The starting design is a 69-residue minibinder that rests two of its helices against a DNA methyltransferase from Halovivax, or possibly a single domain of that enzyme.

Target sequence: METVFSAPARPDEPLPEWTDGTDPRSSPEVVRHFLERHSGPGDVVLDPFAGFGTTLVVAESMDREAWGVEYDGERAEYVRERVDHPERVRQGDARSLGGLDLPTADCAFTSPPYTVEGATDDPFQNYGGESAYEHYLANVDWVAAGLADLLAADGTLVMQVSNLVHDGRTTTLAWDVADVVRDHLRFEREVVIRWEDGPKYGYDHAYGLVFSNED

Starting design: MDVLEELRERLRRYDTSGRTRAEVYKAIARMGNEEMAKVPKEERREARYRAFGIIQERLAQAEEEFARR

None of these binders has been made or tested, and every structure and binding effect described here is computed.

Helix 3 of the binder supplies most of the interface. Its Arg44 and Arg48 form salt bridges with target Asp149, while its Arg45 hydrogen-bonds to target Thr104 and the backbone of Leu102. Binder Arg48, Ala51 and Ile55 gather around target Trp142. Farther along the surface, binder Tyr49, Phe52 and Gln56 meet the target's stretch from Arg95 to Gly99. On helix 2, binder Arg21 and Tyr25 lie against target Glu134, and binder Ala29 and Asn33 touch target Asp141. Each design below is compared with the parent sequence, meaning the best design up to that point.

The first design carries R44Q+Q56R, and predicted binding moves sharply downward. No reliable pose emerges, so the new contacts are unknown. Glutamine cannot reproduce the salt bridge from binder Arg44 to target Asp149. An arginine at binder position 56 also brings positive charge to where glutamine hydrogen-bonded with target Arg95 and Asn139. Either change could be responsible.

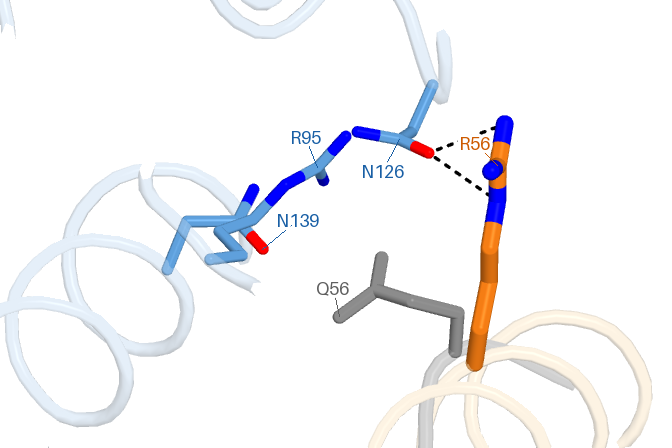
Q56R near target Arg95, Asn126 and Asn139, with the old side chain in gray, the new one in orange and target residues in blue. Only one of the repeated predictions is pictured each time, with dashes for its possible hydrogen bonds; the text goes by what most predictions agree on, which may be fewer bonds.

According to the prediction, the N33H variant binds about as well as the parent sequence. Histidine keeps the asparagine's hydrogen bond to target Asp141 and its contact with His184, and the ring adds packing against Asp141 and Trp142. Elsewhere, binder Gln56 loses its hydrogen bonds. The gains and losses may cancel, and the change is not kept.

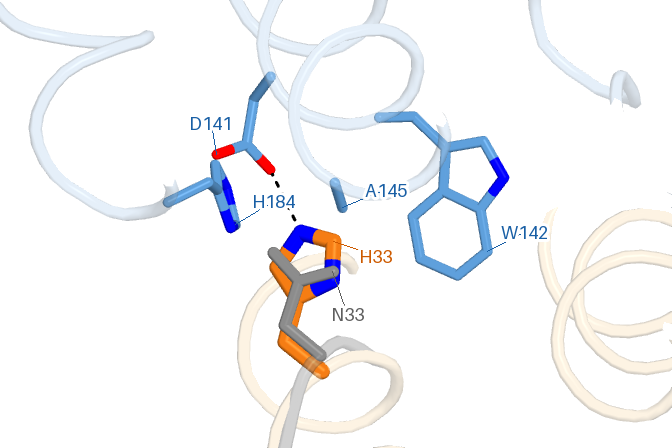
N33H among target Asp141, Trp142, Ala145 and His184.

R21Y, when placed in the parent sequence, shifts predicted binding unfavorably. Binder Arg21 lay against target Glu134, whereas the tyrosine turns to target Tyr127 and His135. Binder Tyr25 also comes away from Glu134, although binder Ala22 now touches it. The new aromatic contacts apparently do not pay for this rearrangement at the end of helix 2.

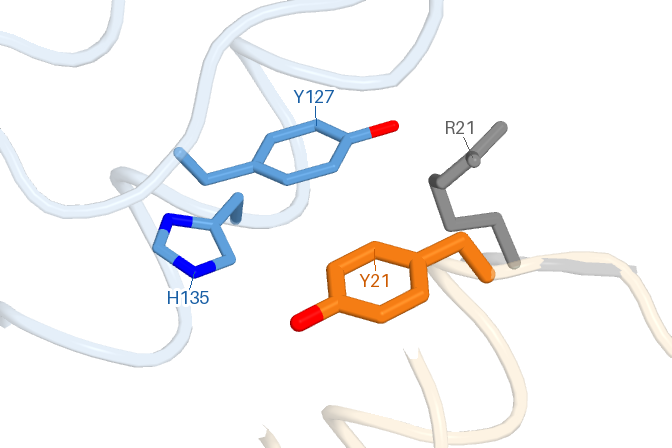
R21Y beside target Tyr127 and His135, with the old binder superimposed on the new pose.

Relative to the parent sequence, R44K makes the modelled interaction much weaker. Lysine preserves the positive charge and still touches target Asp149, but the salt bridge is gone. Arginine reaches farther, and its flat guanidinium group can engage both oxygens of a carboxylate. This site probably depends on that geometry as well as on charge.

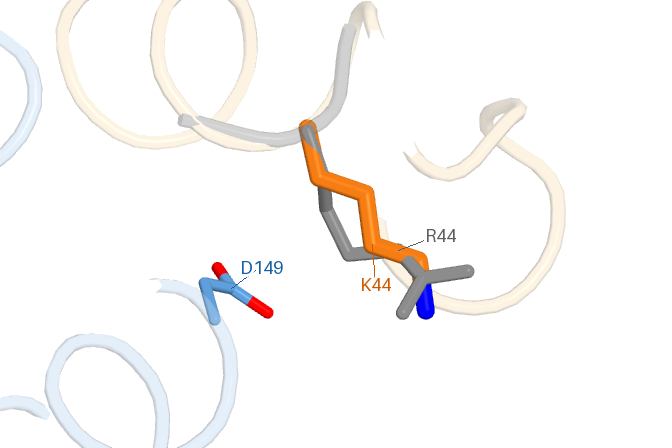
R44K next to target Asp149.

With R45Q+R48K, computed binding falls steeply, and the binder cannot be placed with confidence. The pair removes binder Arg45, which hydrogen-bonded to target Leu102 and Thr104, and binder Arg48, which lay over target Trp142 and paired with Asp149. Both replacements are shorter and have fewer hydrogen-bond donors, a plausible cause, though their separate effects are unknown.

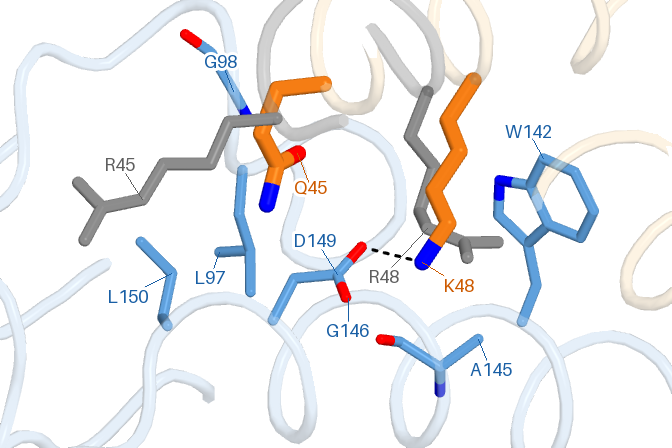
R45Q+R48K with surrounding target residues, including Gly98, Trp142, Asp149 and Leu150.

The R45Y+Q56E variant is predicted to bind far worse than the parent sequence. Tyrosine at binder position 45 rests on target Gly98 and makes neither of the arginine's hydrogen bonds. Glutamate at position 56 bonds to target His135 in place of Arg95 and Asn139, and binder Tyr49 leaves target Gly98 and Gly99. New salt bridges, from binder Arg21 to target Glu130 and from binder Lys26 to target Asp179, suggest a shifted pose that fails to compensate.

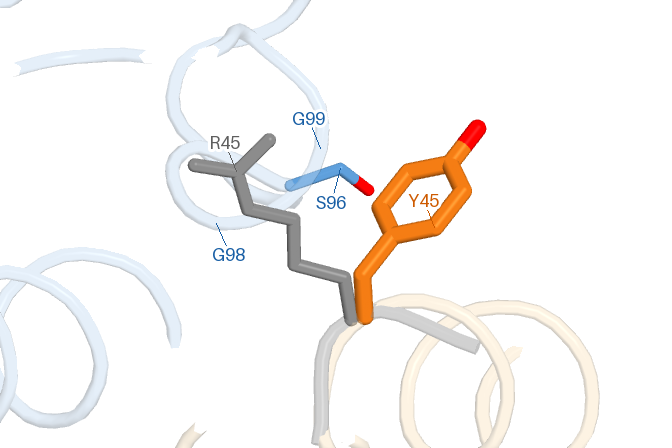
R45Y near target Ser96, Gly98 and Gly99, with the old binder overlaid on the new pose.

Introducing I55T has a strongly unfavorable effect on predicted binding. Threonine still touches target Trp142, as isoleucine did, but it is smaller and puts a hydroxyl group near the indole ring. The likely cost is poorer hydrophobic cover for the tryptophan. A contact can persist while its chemistry becomes less suitable.

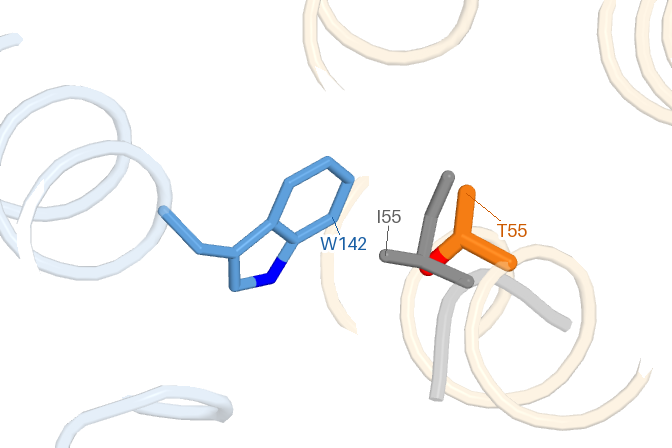
I55T against target Trp142.

Compared with the parent sequence, G32Q greatly weakens the computed interaction. Binder Gly32 only grazed target Trp142, and the glutamine hydrogen-bonds to it. However, binder Asn33 loses its bond to target Asp141, binder Arg44 loses its salt bridge, and binder Arg48 lifts off Trp142. The glycine seems to leave room for close approach, so a long side chain here disturbs more than it adds.

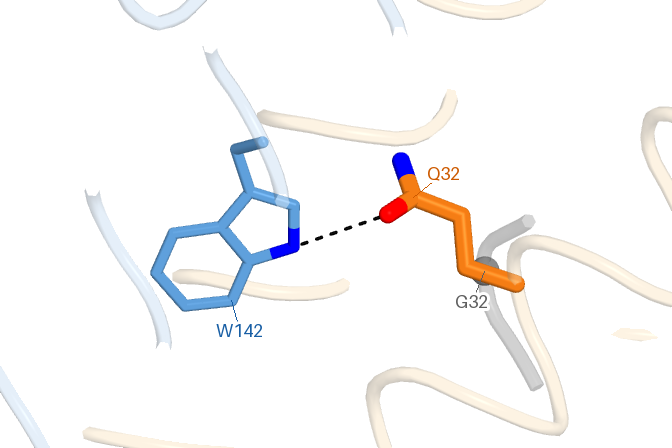
G32Q beside target Trp142.

For A29K+Y49F, the predicted direction of binding is steeply downward. Binder Ala29 touched target Asp141, but the lysine forms no salt bridge there and merely brushes target Ala138 and Trp142. Phenylalanine at binder position 49 keeps the tyrosine's contacts with target Ser96, Gly98 and Gly99. A charged group near a nonpolar patch may be the problem, but the missing tyrosine hydroxyl cannot be ruled out.

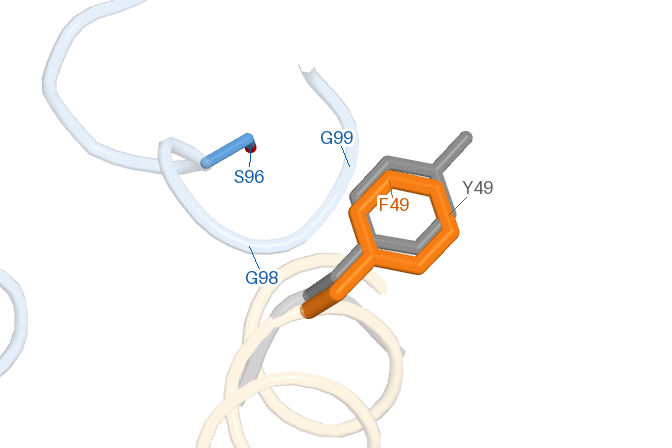
Y49F alongside target Ser96, Gly98 and Gly99.

According to the model, the A29F variant binds far better than the parent sequence. Where alanine touched target Asp141, phenylalanine settles against target Ala138 and Trp142, and neighboring binder Asn33 now reaches Trp142 too. A rigid, nonpolar ring is well suited to covering a methyl group and an indole, and the extra buried surface probably explains the gain. It comes even though binder Gln56 loses its bond to target Arg95. The A29F design becomes the parent sequence.

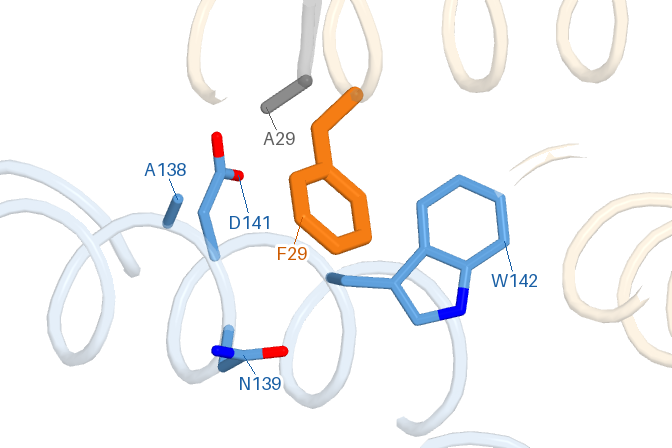
A29F among target Ala138, Asn139, Asp141 and Trp142.

R44E, placed in this new parent sequence, shifts predicted binding very unfavorably. The glutamate remains next to target Asp149, so a salt bridge gives way to two negative charges close together. Repulsion is the natural reading, added to the loss of an arginine that even lysine could not replace.

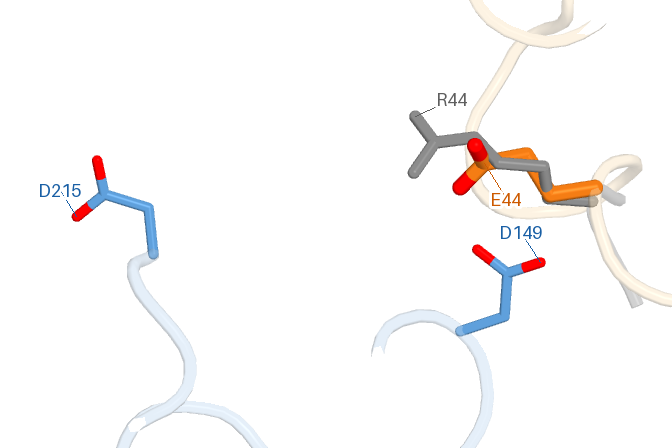
R44E near target Asp149 and Asp215.

Relative to the parent sequence, F52L makes the predicted interaction much weaker. Leucine touches target Arg95 and Trp142, as phenylalanine did, and also reaches Ser96, so its contacts do not explain the drop. Perhaps a flat aromatic ring fits between the arginine and the tryptophan better than a branched aliphatic group does.

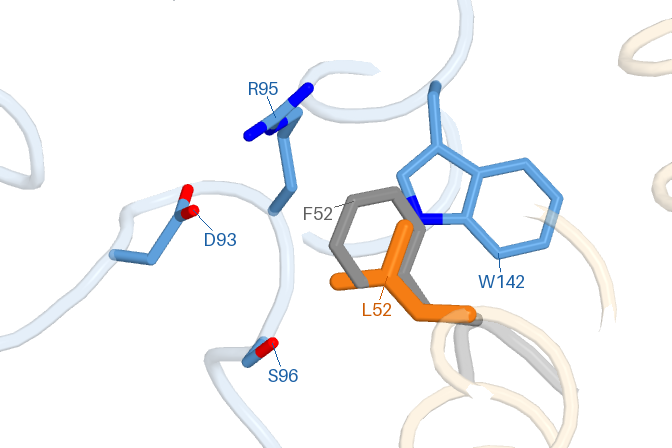
F52L with target Asp93, Arg95, Ser96 and Trp142.

R48M sends computed binding sharply downward. Methionine imitates the arginine's nonpolar stem, keeping contact with target Trp142 and Ala145 and adding Gly146, but it cannot form the salt bridge to Asp149. Binder Arg48 appears to do two jobs, and packing alone does not replace it.

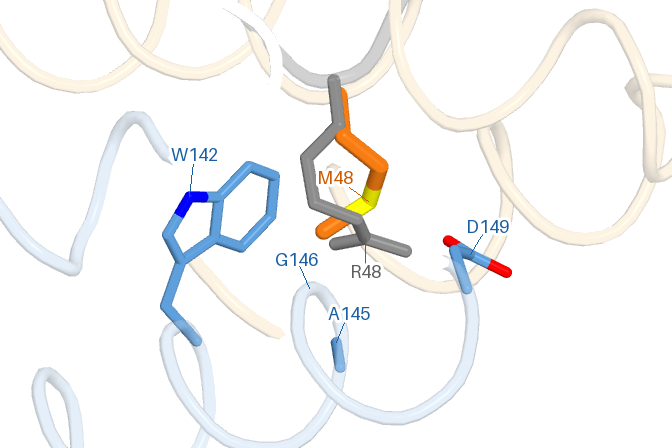
R48M with target Trp142, Ala145, Gly146 and Asp149.

The N33H+Q61E variant is predicted to bind better than the parent sequence. With binder Phe29 present, Asn33 only packed against target Trp142. Histidine keeps that contact, restores the hydrogen bond to target Asp141 and reaches His184. Binder position 61 has no lasting contact with the target as either glutamine or glutamate. The histidine is therefore the more visible explanation, but it made no difference in the starting design, and an effect of the added negative charge remains possible. Both changes join A29F in the parent sequence.

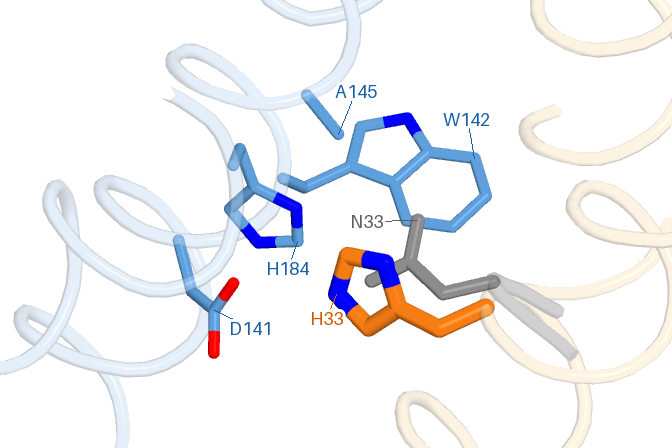
N33H in the Phe29 background, with target Asp141, Trp142, Ala145 and His184.

R21D+Y25A leaves predicted binding about where it was. Binder Arg21 had only slight contact with target Ser131 and His135, while the aspartate packs against Tyr127 and Ser131 and hydrogen-bonds to Tyr127. Alanine at binder position 25 keeps the tyrosine's contact with target His135 but not with Tyr127. One change may offset the other, or this edge may contribute little. The parent sequence stands.

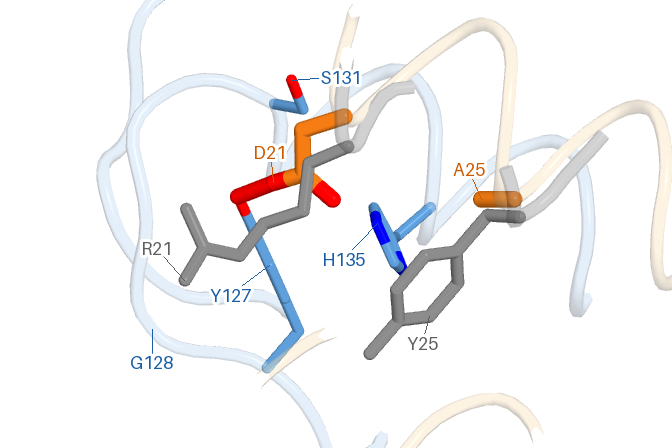
R21D+Y25A near target Tyr127, Gly128, Ser131 and His135.

Against the parent sequence, A51W+F52M is computed to interact far more weakly, and it yields no dependable pose. Binder Ala51 sat directly against target Trp142, where a bulky tryptophan may not fit. Methionine, like leucine before it, removes the aromatic ring at binder position 52. Crowding and loss of the ring are both plausible causes.

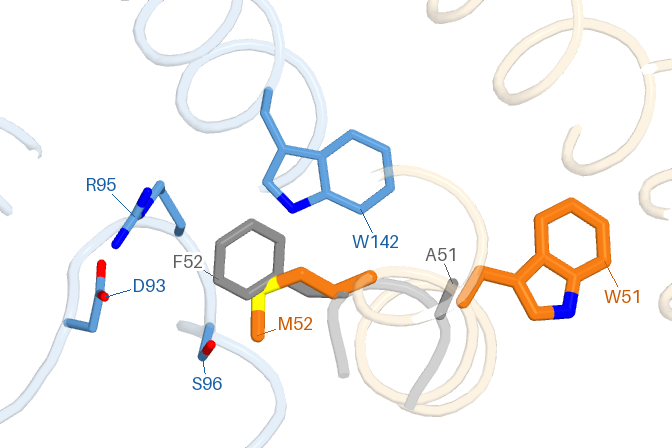
A51W+F52M with target Asp93, Arg95, Ser96 and Trp142.

The best design overall is A29F+N33H+Q61E. It is predicted to bind far better than the starting design, with a confidently modelled interface.

Final design: MDVLEELRERLRRYDTSGRTRAEVYKAIFRMGHEEMAKVPKEERREARYRAFGIIQERLAEAEEEFARR

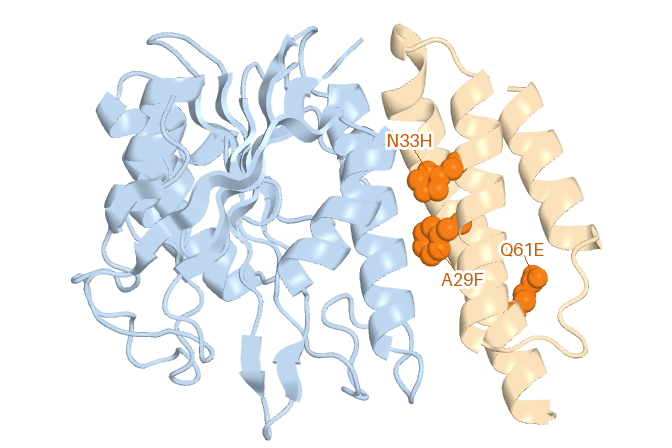
The final complex, with the target in pale blue, the binder in pale orange and the side chains that differ from the start as orange spheres.

The predictions favor a binder that encloses target Trp142 with well-fitted, largely nonpolar side chains. That means aromatic rings at binder positions 29 and 52, isoleucine rather than threonine at 55, glycine at 32 and probably a small residue at 51. Histidine at 33 suits the rim formed by target Asp141 and His184, though its predicted benefit appears only alongside Phe29 and Glu61.

Around target Asp149, the predictions favor arginine at binder positions 44 and 48, although only Arg48 retains a salt bridge in the final model. Binder Arg45 is also worth keeping for its hydrogen bonds to target Leu102 and Thr104, with the caution that it was only ever changed in pairs. Binder Tyr49 covers target Ser96, Gly98 and Gly99, while positions 21 and 25 at the edge accept some substitutions but not all.

The changes to avoid, by these predictions, are negative charge beside target Asp149, shorter or uncharged stand-ins for the arginines there, and replacements that crowd target Trp142 or thin its hydrophobic cover.